Editing an antibody Fv against a Dyella CdiI immunity protein

The starting design is an antibody Fv, modelled with both its heavy chain (HC) and light chain (LC) against a CdiI immunity protein domain-containing protein from Dyella.

Starting design: VH: QVQLVQSGAEVAKPGTSVKLSCKASGYTFPNSRTQWVKQRPGQGLEWIGTIRLSDGKTGYAQKFQGKATLTADKSSKTVYMHLSSLASEDSAVYYCARNGYEGGGLRYYWGQGTSVTVSS VL: DIVMTQSHLSMSTSLGDPVSITCKASQDIANRLAWYQQKPGQSPRRLIYSASNRDIGVPDRFTGSGAGTDFTFTISSVQAEDLAVYYCQQHYRRPKTFGGGTKLEIK

Target sequence: MGRLDQFFGGYFHQDWSEDDSSWQAVVWRYRADGMGAEAGLVAEEIVQLINRNPDDDSLAAKLNQLGCFYWPGAKDLYRAWLFEVADALR

Folding the sequences together gives this model.
């Protein structure tokens, strides 16, 4: 299982918003659960994911395959959100 | 292979209670929730409630508050549902479901179901 | 509670034909809609989540569409093994209610 599968599938699953009030709270809980050693590597892989998917539709499709249920309001908002997530993991 | 294995069929008298179990084998996401669903014979699916294995936090449909109680045992990867004050309308198959990961991808697993029959 | 309505209790179709099943939510649920297949004597299986995303291993003939309150599940070419009851479920908020189900019958 890859790092992005564990991060998105494990923490942004179908019910994520029932347990956390914001995506920032999810990232904080990821680090608090002892995943801090992995956080920098996850951030690097998120940047690679962004770079490998310059099209908004392909980026959204990859996130769905990774089990990400976070919705930023539009597909073209995922890219900015992912940069914020990577910054929060650093 | 990740699977959800549920406890065996129950036959109970009205007014009694039963405790059902749902045990995960294989990988369990740390923050996943297990959902519980009721299906009466020949009827549709009803959402009962949810429980997070890691800390036992629950949520219930209003219809099932006071009827169903969900608990979790993190060490055995098992969640339980206690059904109280059994009546004929509680006769149903009860399913558990949750996300998992297998074969390089996200999966959504259902247990095989536990039949509860309330008979006089 | 969000009420999920599947207007048809059953639908009859022929092998190889397309079929569409509809689901209506009592309020806006964005794209937070899943479709389940339950074959006779079996547990439900999720086919579609977030309105249009197929789960792994789900054949391409199964598609989902819609947003807001109106959702459609389509089988592009019905196969014999598609005989089942199909349920929608909203995963927008608790309680995560199901539609009443639509039984697909094959003539």
């Amino acid at each position: 299982m890859g790092r992005l599968d564990q991060f998105f599938g494990g923490y942004f699953h179908q019910d994520w918003s029932e347990d956390d009030s914001s995506w920032q709270a999810v990232v904080w809980r990821y680090r608090a659960d002892g995943m801090g050693a992995e956080a920098g590597l996850v951030a690097e892989e998120i940047v690679q994911l962004i770079n490998r998917n310059p099209d908004d539709d392909s980026l959204a499709a990859k996130l769905n395959q990774l089990g990400c249920f976070y919705w930023p309001g539009a597909k073209d908002l995922y890219r900015a959100w992912l940069f914020e997530v990577a910054d929060a993991l650093r | 292979q990740v699977q959800l294995v549920q406890s065996g069929a129950e036959v109970a008298k009205p007014g009694t209670s039963v405790k059902l179990s749902c045990k995960a084998s294989g990988y369990t996401f740390p923050n996943s929730r297990t959902q519980w669903v009721k299906q009466r014979p020949g009827q549709g699916l009803e959402w009962i409630g949810t429980i997070r294995l890691s800390d036992g936090k629950t949520g219930y449909a209003q219809k099932f508050q006071g009827k169903a109680t969900l608990t979790a045992d993190k060490s055995s990867k098992t969640v339980y549902m206690h059904l109280s004050s059994l009546a004929s309308e509680d006769s149903a198959v009860y399913y558990c479901a949750r996300n998992g990961y297998e074969g390089g991808g996200l999966r959504y697993y259902w247990g095989q179901g536990t039949s509860v029959t309330v008979s006089s | 509670d969000i009420v999920m309505t599947q207007s048809h209790l059953s639908m009859s179709t022929s092998l190889g034909d397309p079929v569409s099943i509809t689901c209506k939510a009592s309020q806006d649920i964005a794209n937070r809609l899943a479709w389940y297949q339950q074959k006779p004597g079996q547990s439900p299986r999720r086919l579609i989540y977030s309105a249009s995303n197929r789960d792994i291993g789900v054949p391409d003939r199964f598609t989902g569409s819609g947003a807001g309150t109106d959702f459609t599940f389509t089988i592009s070419s019905v196969q014999a093994e598609d005989l089942a009851v199909y349920y929608c479920q909203q995963h927008y908020r608790r309680p995560k209610t199901f539609g009443g189900g639509t039984k697909l019958e094959i003539k």

Numbering is sequential along each chain rather than by an antibody scheme, and residues without an HC or LC label belong to the target. All structures and binding effects here are computed, and only experiments could confirm them.

HC Tyr27, HC Phe29 and HC Tyr101 gather around the target's Met1. Basic side chains from both chains meet an acidic patch made of Asp15, Glu18 and Asp19, while LC Tyr49 and LC His91 rest against Phe69. Each round edits the incumbent, the best design so far.

Problem: HC Arg52 forms a salt bridge with Asp19 but lies near the like charge of Arg29. What does HC Arg52 to Ser do?

Solution: The variant is predicted to bind worse and is dropped. Serine makes no lasting contact, so the salt bridge probably outweighs any repulsion.

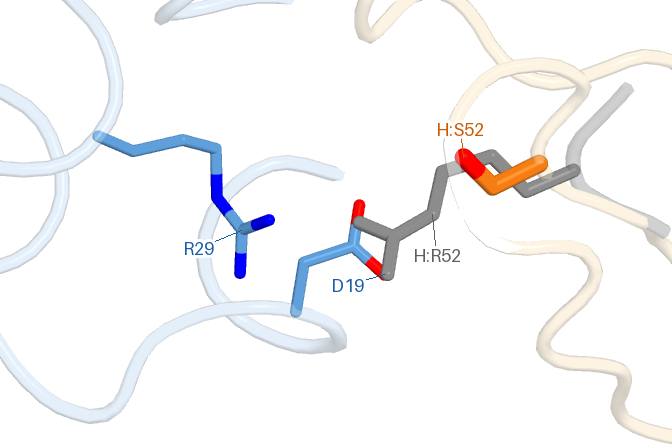
HC Arg52 to Ser near Asp19 and Arg29, with the old side chain gray, the new one orange and target residues blue. Here and below, any dashes link polar atoms that lie close in one sampled model; the text follows the consensus of the predictions, so the two can differ.

Problem: HC Tyr101 lies against Met1 and Asp5, hydrogen bonding to the latter. How does HC Tyr101 to Glu fare?

Solution: It is predicted to impair binding, and tyrosine stays. Glutamate still touches both residues but replaces the hydrogen bond with a likely repulsion from Asp5.

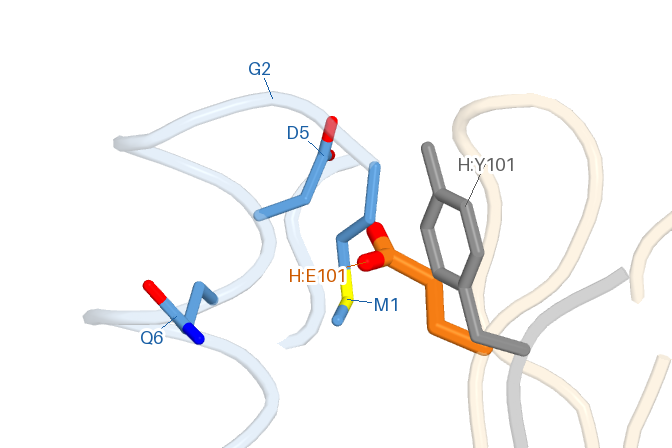
HC Tyr101 to Glu beside Met1 and Asp5.

Problem: HC Arg33 pairs with Asp19, and HC Tyr101 bonds to Asp5. What follows from HC Arg33 to Leu with HC Tyr101 to Phe?

Solution: This is a poorer predicted binder, so neither edit is kept. Leucine meets His13 and Asp15 without the salt bridge, and phenylalanine keeps the ring's packing without its hydrogen bond. Either loss could be responsible.

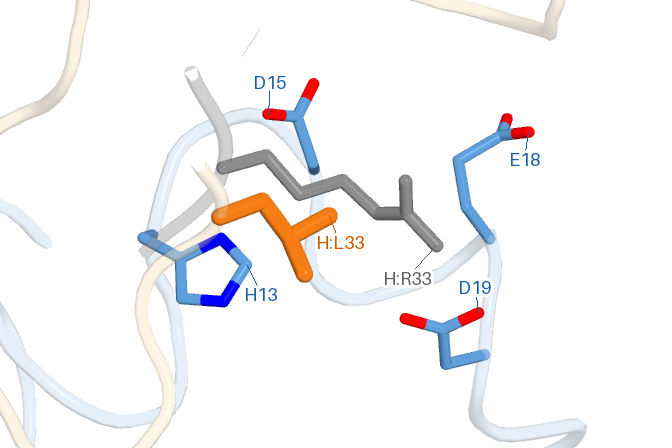
HC Arg33 to Leu among His13, Asp15, Glu18 and Asp19.

Problem: LC Tyr49, a framework residue, bonds to the Asn64 backbone and leans on Phe69, which LC Ser50 only grazes. What about LC Tyr49 to His with LC Ser50 to Gly?

Solution: Predicted binding is about the same, and the incumbent stands. Histidine bonds to Asn64 and meets Phe69, plausibly covering for tyrosine. Glycine has no stable contact, and LC Arg32 loses its bond to the Phe69 backbone.

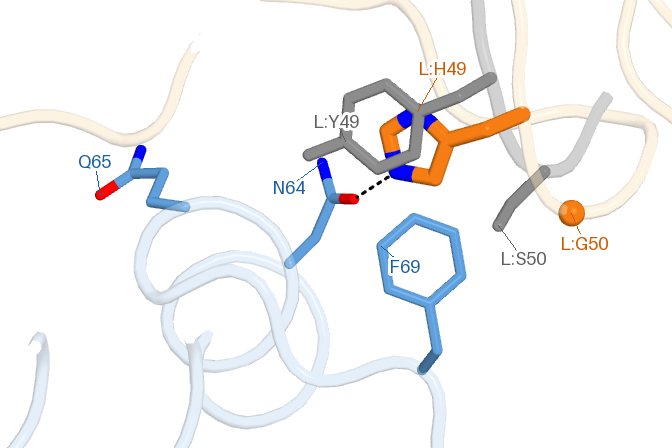
LC Tyr49 to His and LC Ser50 to Gly near Asn64, Gln65 and Phe69.

Problem: HC Tyr27, in the first heavy-chain binding loop, rests on Met1. What is the effect of HC Tyr27 to Gln?

Solution: The design is predicted to bind better and becomes the incumbent. Glutamine still touches Met1, and HC Ser32 now reaches His13. The slimmer side chain may let the loop settle closer.

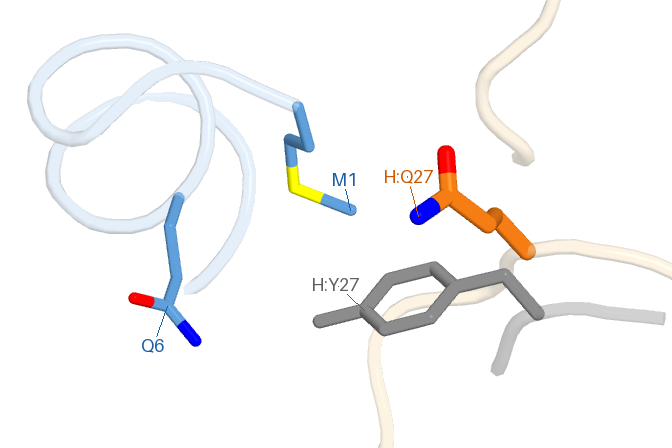
HC Tyr27 to Gln beside Met1 and Gln6.

Problem: HC Arg33 has its salt bridge to Asp19, while LC Ala30 has no regular partner on the target. What comes of HC Arg33 to Tyr with LC Ala30 to Ser?

Solution: Together they are predicted to improve binding, and both carry forward. Tyrosine lies across His13, Asp15 and Asp19 and hydrogen bonds to Asp19, while serine just brushes Trp71. HC Lys57 gains a salt bridge to Asp19, though HC Gln35 loses its bond to Asp15 and HC Arg52 its packing against Asp19. Tyrosine's broad contact seems the likelier cause, but this round cannot separate the edits.

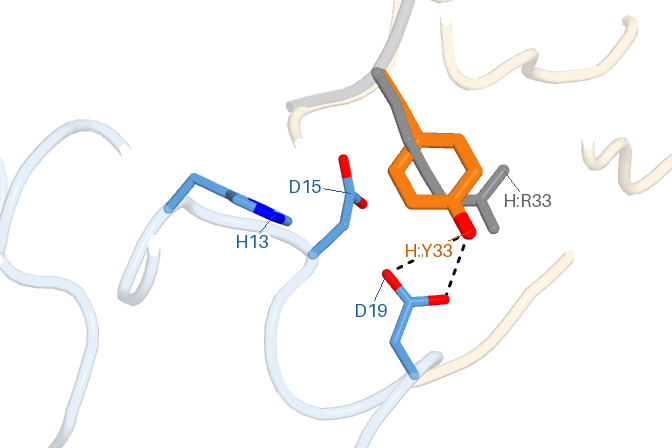
HC Arg33 to Tyr among His13, Asp15 and Asp19.

Problem: LC Arg54 makes only glancing contact with Asn64. Does the charge reversal LC Arg54 to Glu matter?

Solution: It is predicted to be harmless, with no clear gain, and is not adopted. Glutamate also just skims Asn64, suggesting a position too peripheral for charge to count.

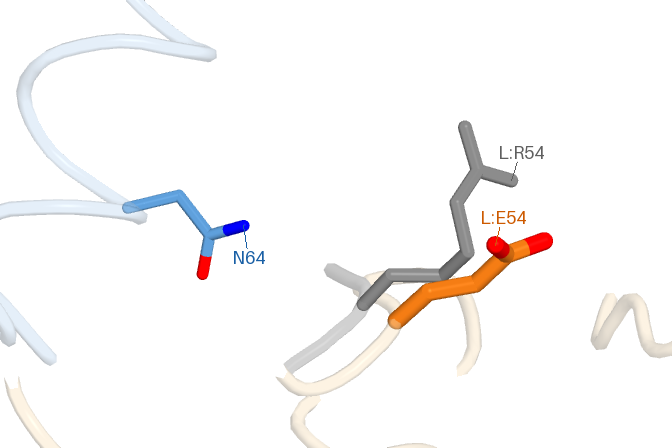
LC Arg54 to Glu near Asn64.

Problem: HC Phe29 covers Met1, Gly9 and Gly10. How does HC Phe29 to Asn turn out?

Solution: The edit is predicted to be harmful and is discarded. Asparagine retains only Met1, and neighbouring HC Asn31 and HC Ser32 lose hold of His13, although HC Asn31 picks up Gly10. Glycines leave a helix surface exposed, and a flat ring probably covers it better than a small amide.

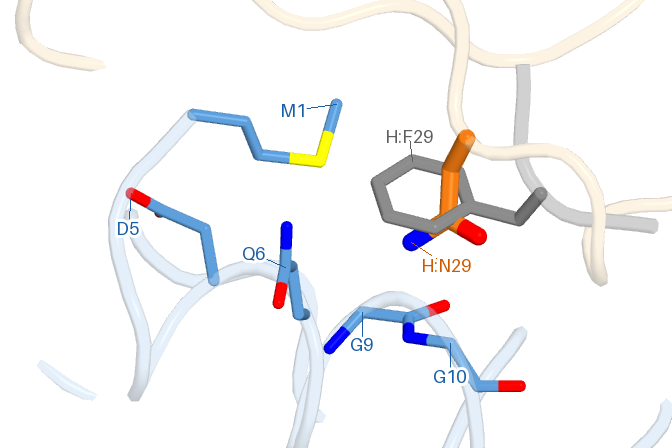
HC Phe29 to Asn beside Met1, Gly9 and Gly10.

Problem: LC Arg93 grazes Glu18, and LC Lys96 forms salt bridges with Asp15 and Glu18. What happens with LC Arg93 to Lys plus LC Lys96 to Arg?

Solution: Predicted binding hardly moves, leaving the incumbent in place. LC Lys93 stays marginal, LC Arg96 pairs with Asp15 alone, and LC Arg94 also loses its bridge to Glu18. Those Glu18 bridges appear dispensable here.

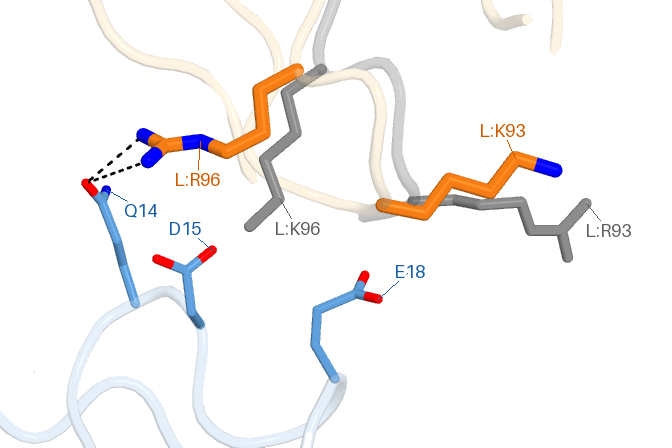
LC Arg93 to Lys and LC Lys96 to Arg near Gln14, Asp15 and Glu18.

Problem: In the incumbent, HC Asn31 hydrogen bonds to Tyr11 and Asp33 and has a backbone bond with His13. What does HC Asn31 to Pro bring?

Solution: It gives a poorer predicted binder, so asparagine remains. Proline sits against Gly10 and Tyr11 and preserves the His13 bond. Its side chain cannot hydrogen bond, which likely explains the cost.

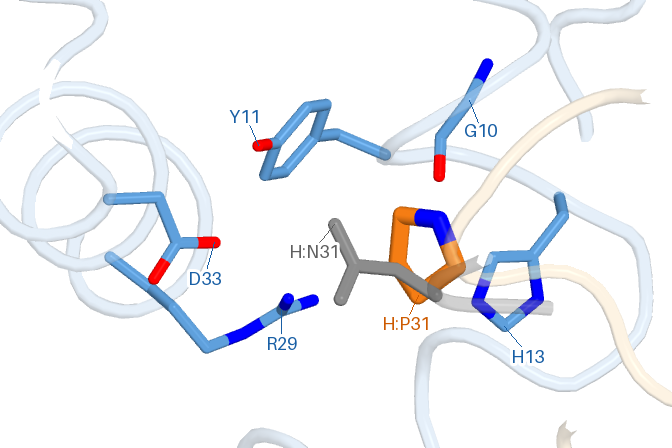
HC Asn31 to Pro among Gly10, Tyr11, His13 and Asp33.

Problem: HC Tyr33 spans His13, Asp15 and Asp19, and LC Asn31 touches Trp71. How does HC Tyr33 to Ser with LC Asn31 to Thr compare?

Solution: The variant is predicted to bind far worse and is set aside. It cannot be placed reliably on the target, so its contacts are unknown. Loss of the ring is a plausible cause, though the LC edit may contribute.

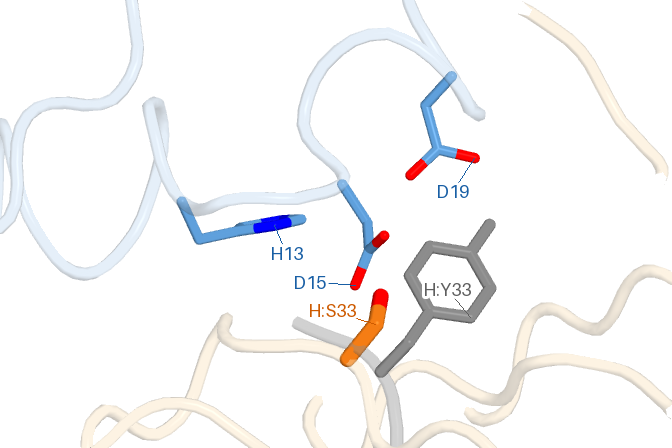
HC Tyr33 to Ser, shown with His13, Asp15 and Asp19.

Problem: HC Gln27 sits against Met1. Where does HC Gln27 to Met lead?

Solution: This edit is predicted to impair binding, and glutamine is retained. Methionine finds no stable contact, HC Asn31 loses Tyr11, and HC Ser32 loses His13. New contacts elsewhere, including HC Leu106 on Phe69, apparently do not compensate. A polar amide may position this loop better than methionine or tyrosine does.

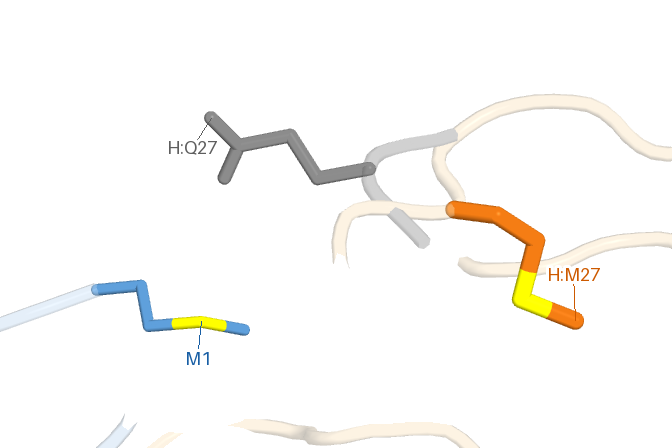
HC Gln27 to Met near Met1.

Problem: HC Tyr33 covers His13 and Asp15 and bonds to Asp19. What does the reversion HC Tyr33 to Arg show, with LC Ser30 still present?

Solution: The reverted design is predicted to bind worse, so tyrosine stays. Arginine touches Asp15 and restores the Asp19 salt bridge but misses His13. This isolates tyrosine's benefit and suggests that broad packing with a hydrogen bond outweighs charge pairing here.

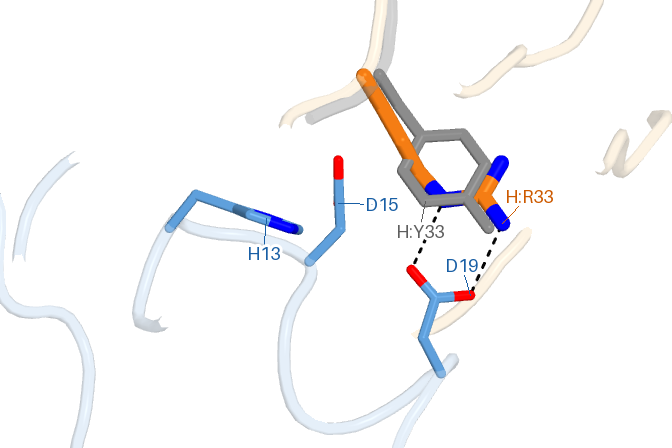
HC Tyr33 to Arg among His13, Asp15 and Asp19.

Problem: HC Arg52 still pairs with Asp19, close to Arg29. What results from HC Arg52 to Tyr?

Solution: A far poorer predicted binder results, and it is dropped. No dependable bound structure emerges to explain the size of the loss. Since serine also does worse than arginine, positive charge probably matters here, and the ring may add crowding.

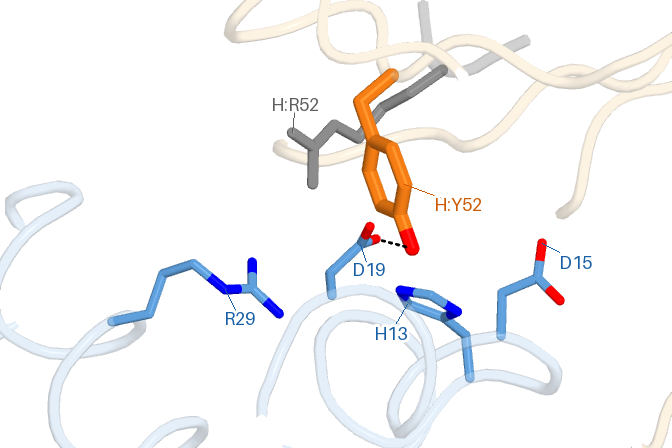
HC Arg52 to Tyr, shown with Asp19 and Arg29.

Problem: HC Tyr33 contacts His13, Asp15 and Asp19. What about HC Tyr33 to Ala on its own?

Solution: It is predicted to be very harmful and is not kept. As with serine, the binding arrangement is uncertain, but here there is no accompanying edit. The position seems to need a large side chain.

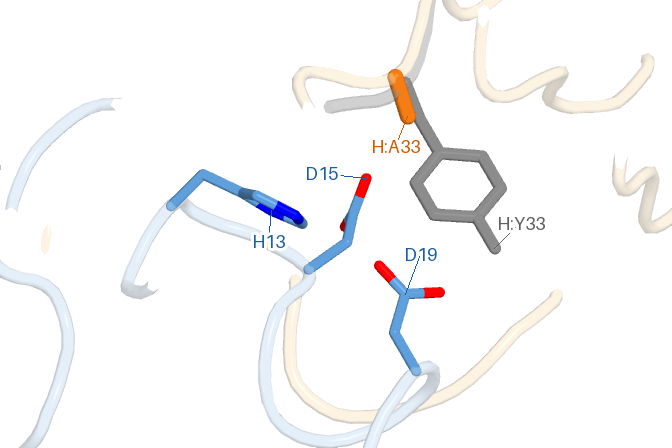
HC Tyr33 to Ala, shown with His13, Asp15 and Asp19.

Problem: LC Tyr49 now bonds to both the backbone and side chain of Asn64 and rests on Phe69. How does LC Tyr49 to Asn fare?

Solution: The edit is predicted to be helpful and joins the incumbent. Asparagine bonds to Asn64 and touches Phe69, while LC Arg94 shifts its salt bridge from Glu18 to Asp15. These contacts do not clearly explain the gain.

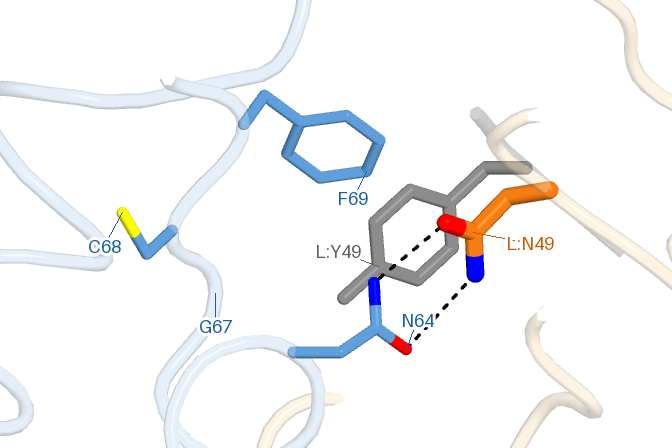
LC Tyr49 to Asn beside Asn64 and Phe69.

Problem: LC Ser50 lightly brushes Asn64 and Phe69. What does LC Ser50 to Arg do?

Solution: The variant is predicted to bind worse, and serine stays. Arginine presses against both residues and bonds to Asn64 and the Cys68 backbone. Meanwhile LC Arg32 trades its Phe69 backbone bond for one to Ser17, and LC Arg94 swings back to Glu18. The rearrangement may cost more than the added contacts repay.

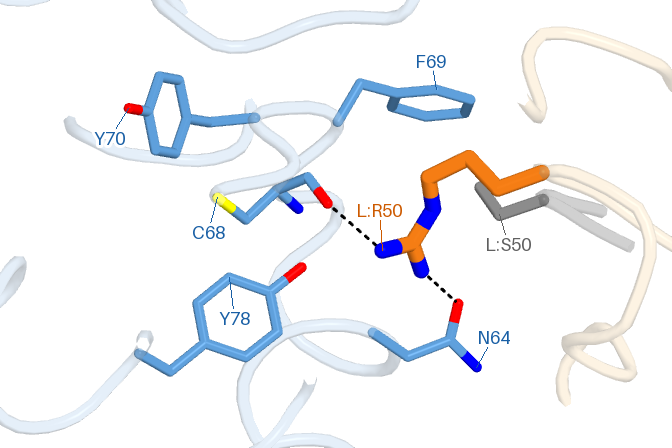
LC Ser50 to Arg among Asn64, Cys68 and Phe69.

The best design overall carries HC Tyr27 to Gln, HC Arg33 to Tyr, LC Ala30 to Ser and LC Tyr49 to Asn. It is predicted to bind far better than the start, with a confidently modelled interface.

Final design: VH: QVQLVQSGAEVAKPGTSVKLSCKASGQTFPNSYTQWVKQRPGQGLEWIGTIRLSDGKTGYAQKFQGKATLTADKSSKTVYMHLSSLASEDSAVYYCARNGYEGGGLRYYWGQGTSVTVSS VL: DIVMTQSHLSMSTSLGDPVSITCKASQDISNRLAWYQQKPGQSPRRLINSASNRDIGVPDRFTGSGAGTDFTFTISSVQAEDLAVYYCQQHYRRPKTFGGGTKLEIK

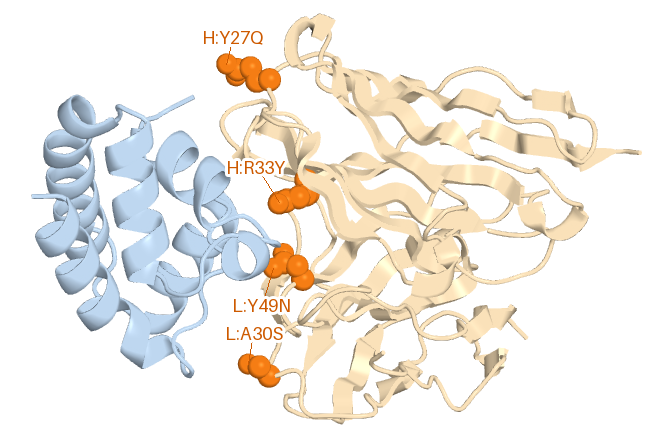
The final complex, with the target pale blue, the binder pale orange and side chains that differ from the start as orange spheres.

Against this target, the predictions favor an interface built on the first heavy-chain binding loop: a polar amide at HC 27, an aromatic ring at HC 29 over Gly9 and Gly10, a hydrogen-bonding side chain at HC 31, and especially tyrosine at HC 33 across His13, Asp15 and Asp19. They also favor arginine at HC 52 facing Asp19, tyrosine at HC 101 against Met1 and Asp5, and a compact asparagine at LC 49 by Asn64 and Phe69. Basic residues at HC 57, LC 94 and LC 96 complete the modelled pairing with the acidic patch.

The predictions argue against small residues at HC 33, removing the charge at HC 52, placing an acid beside Asp5, and crowding LC 50 with arginine, even though it adds contacts.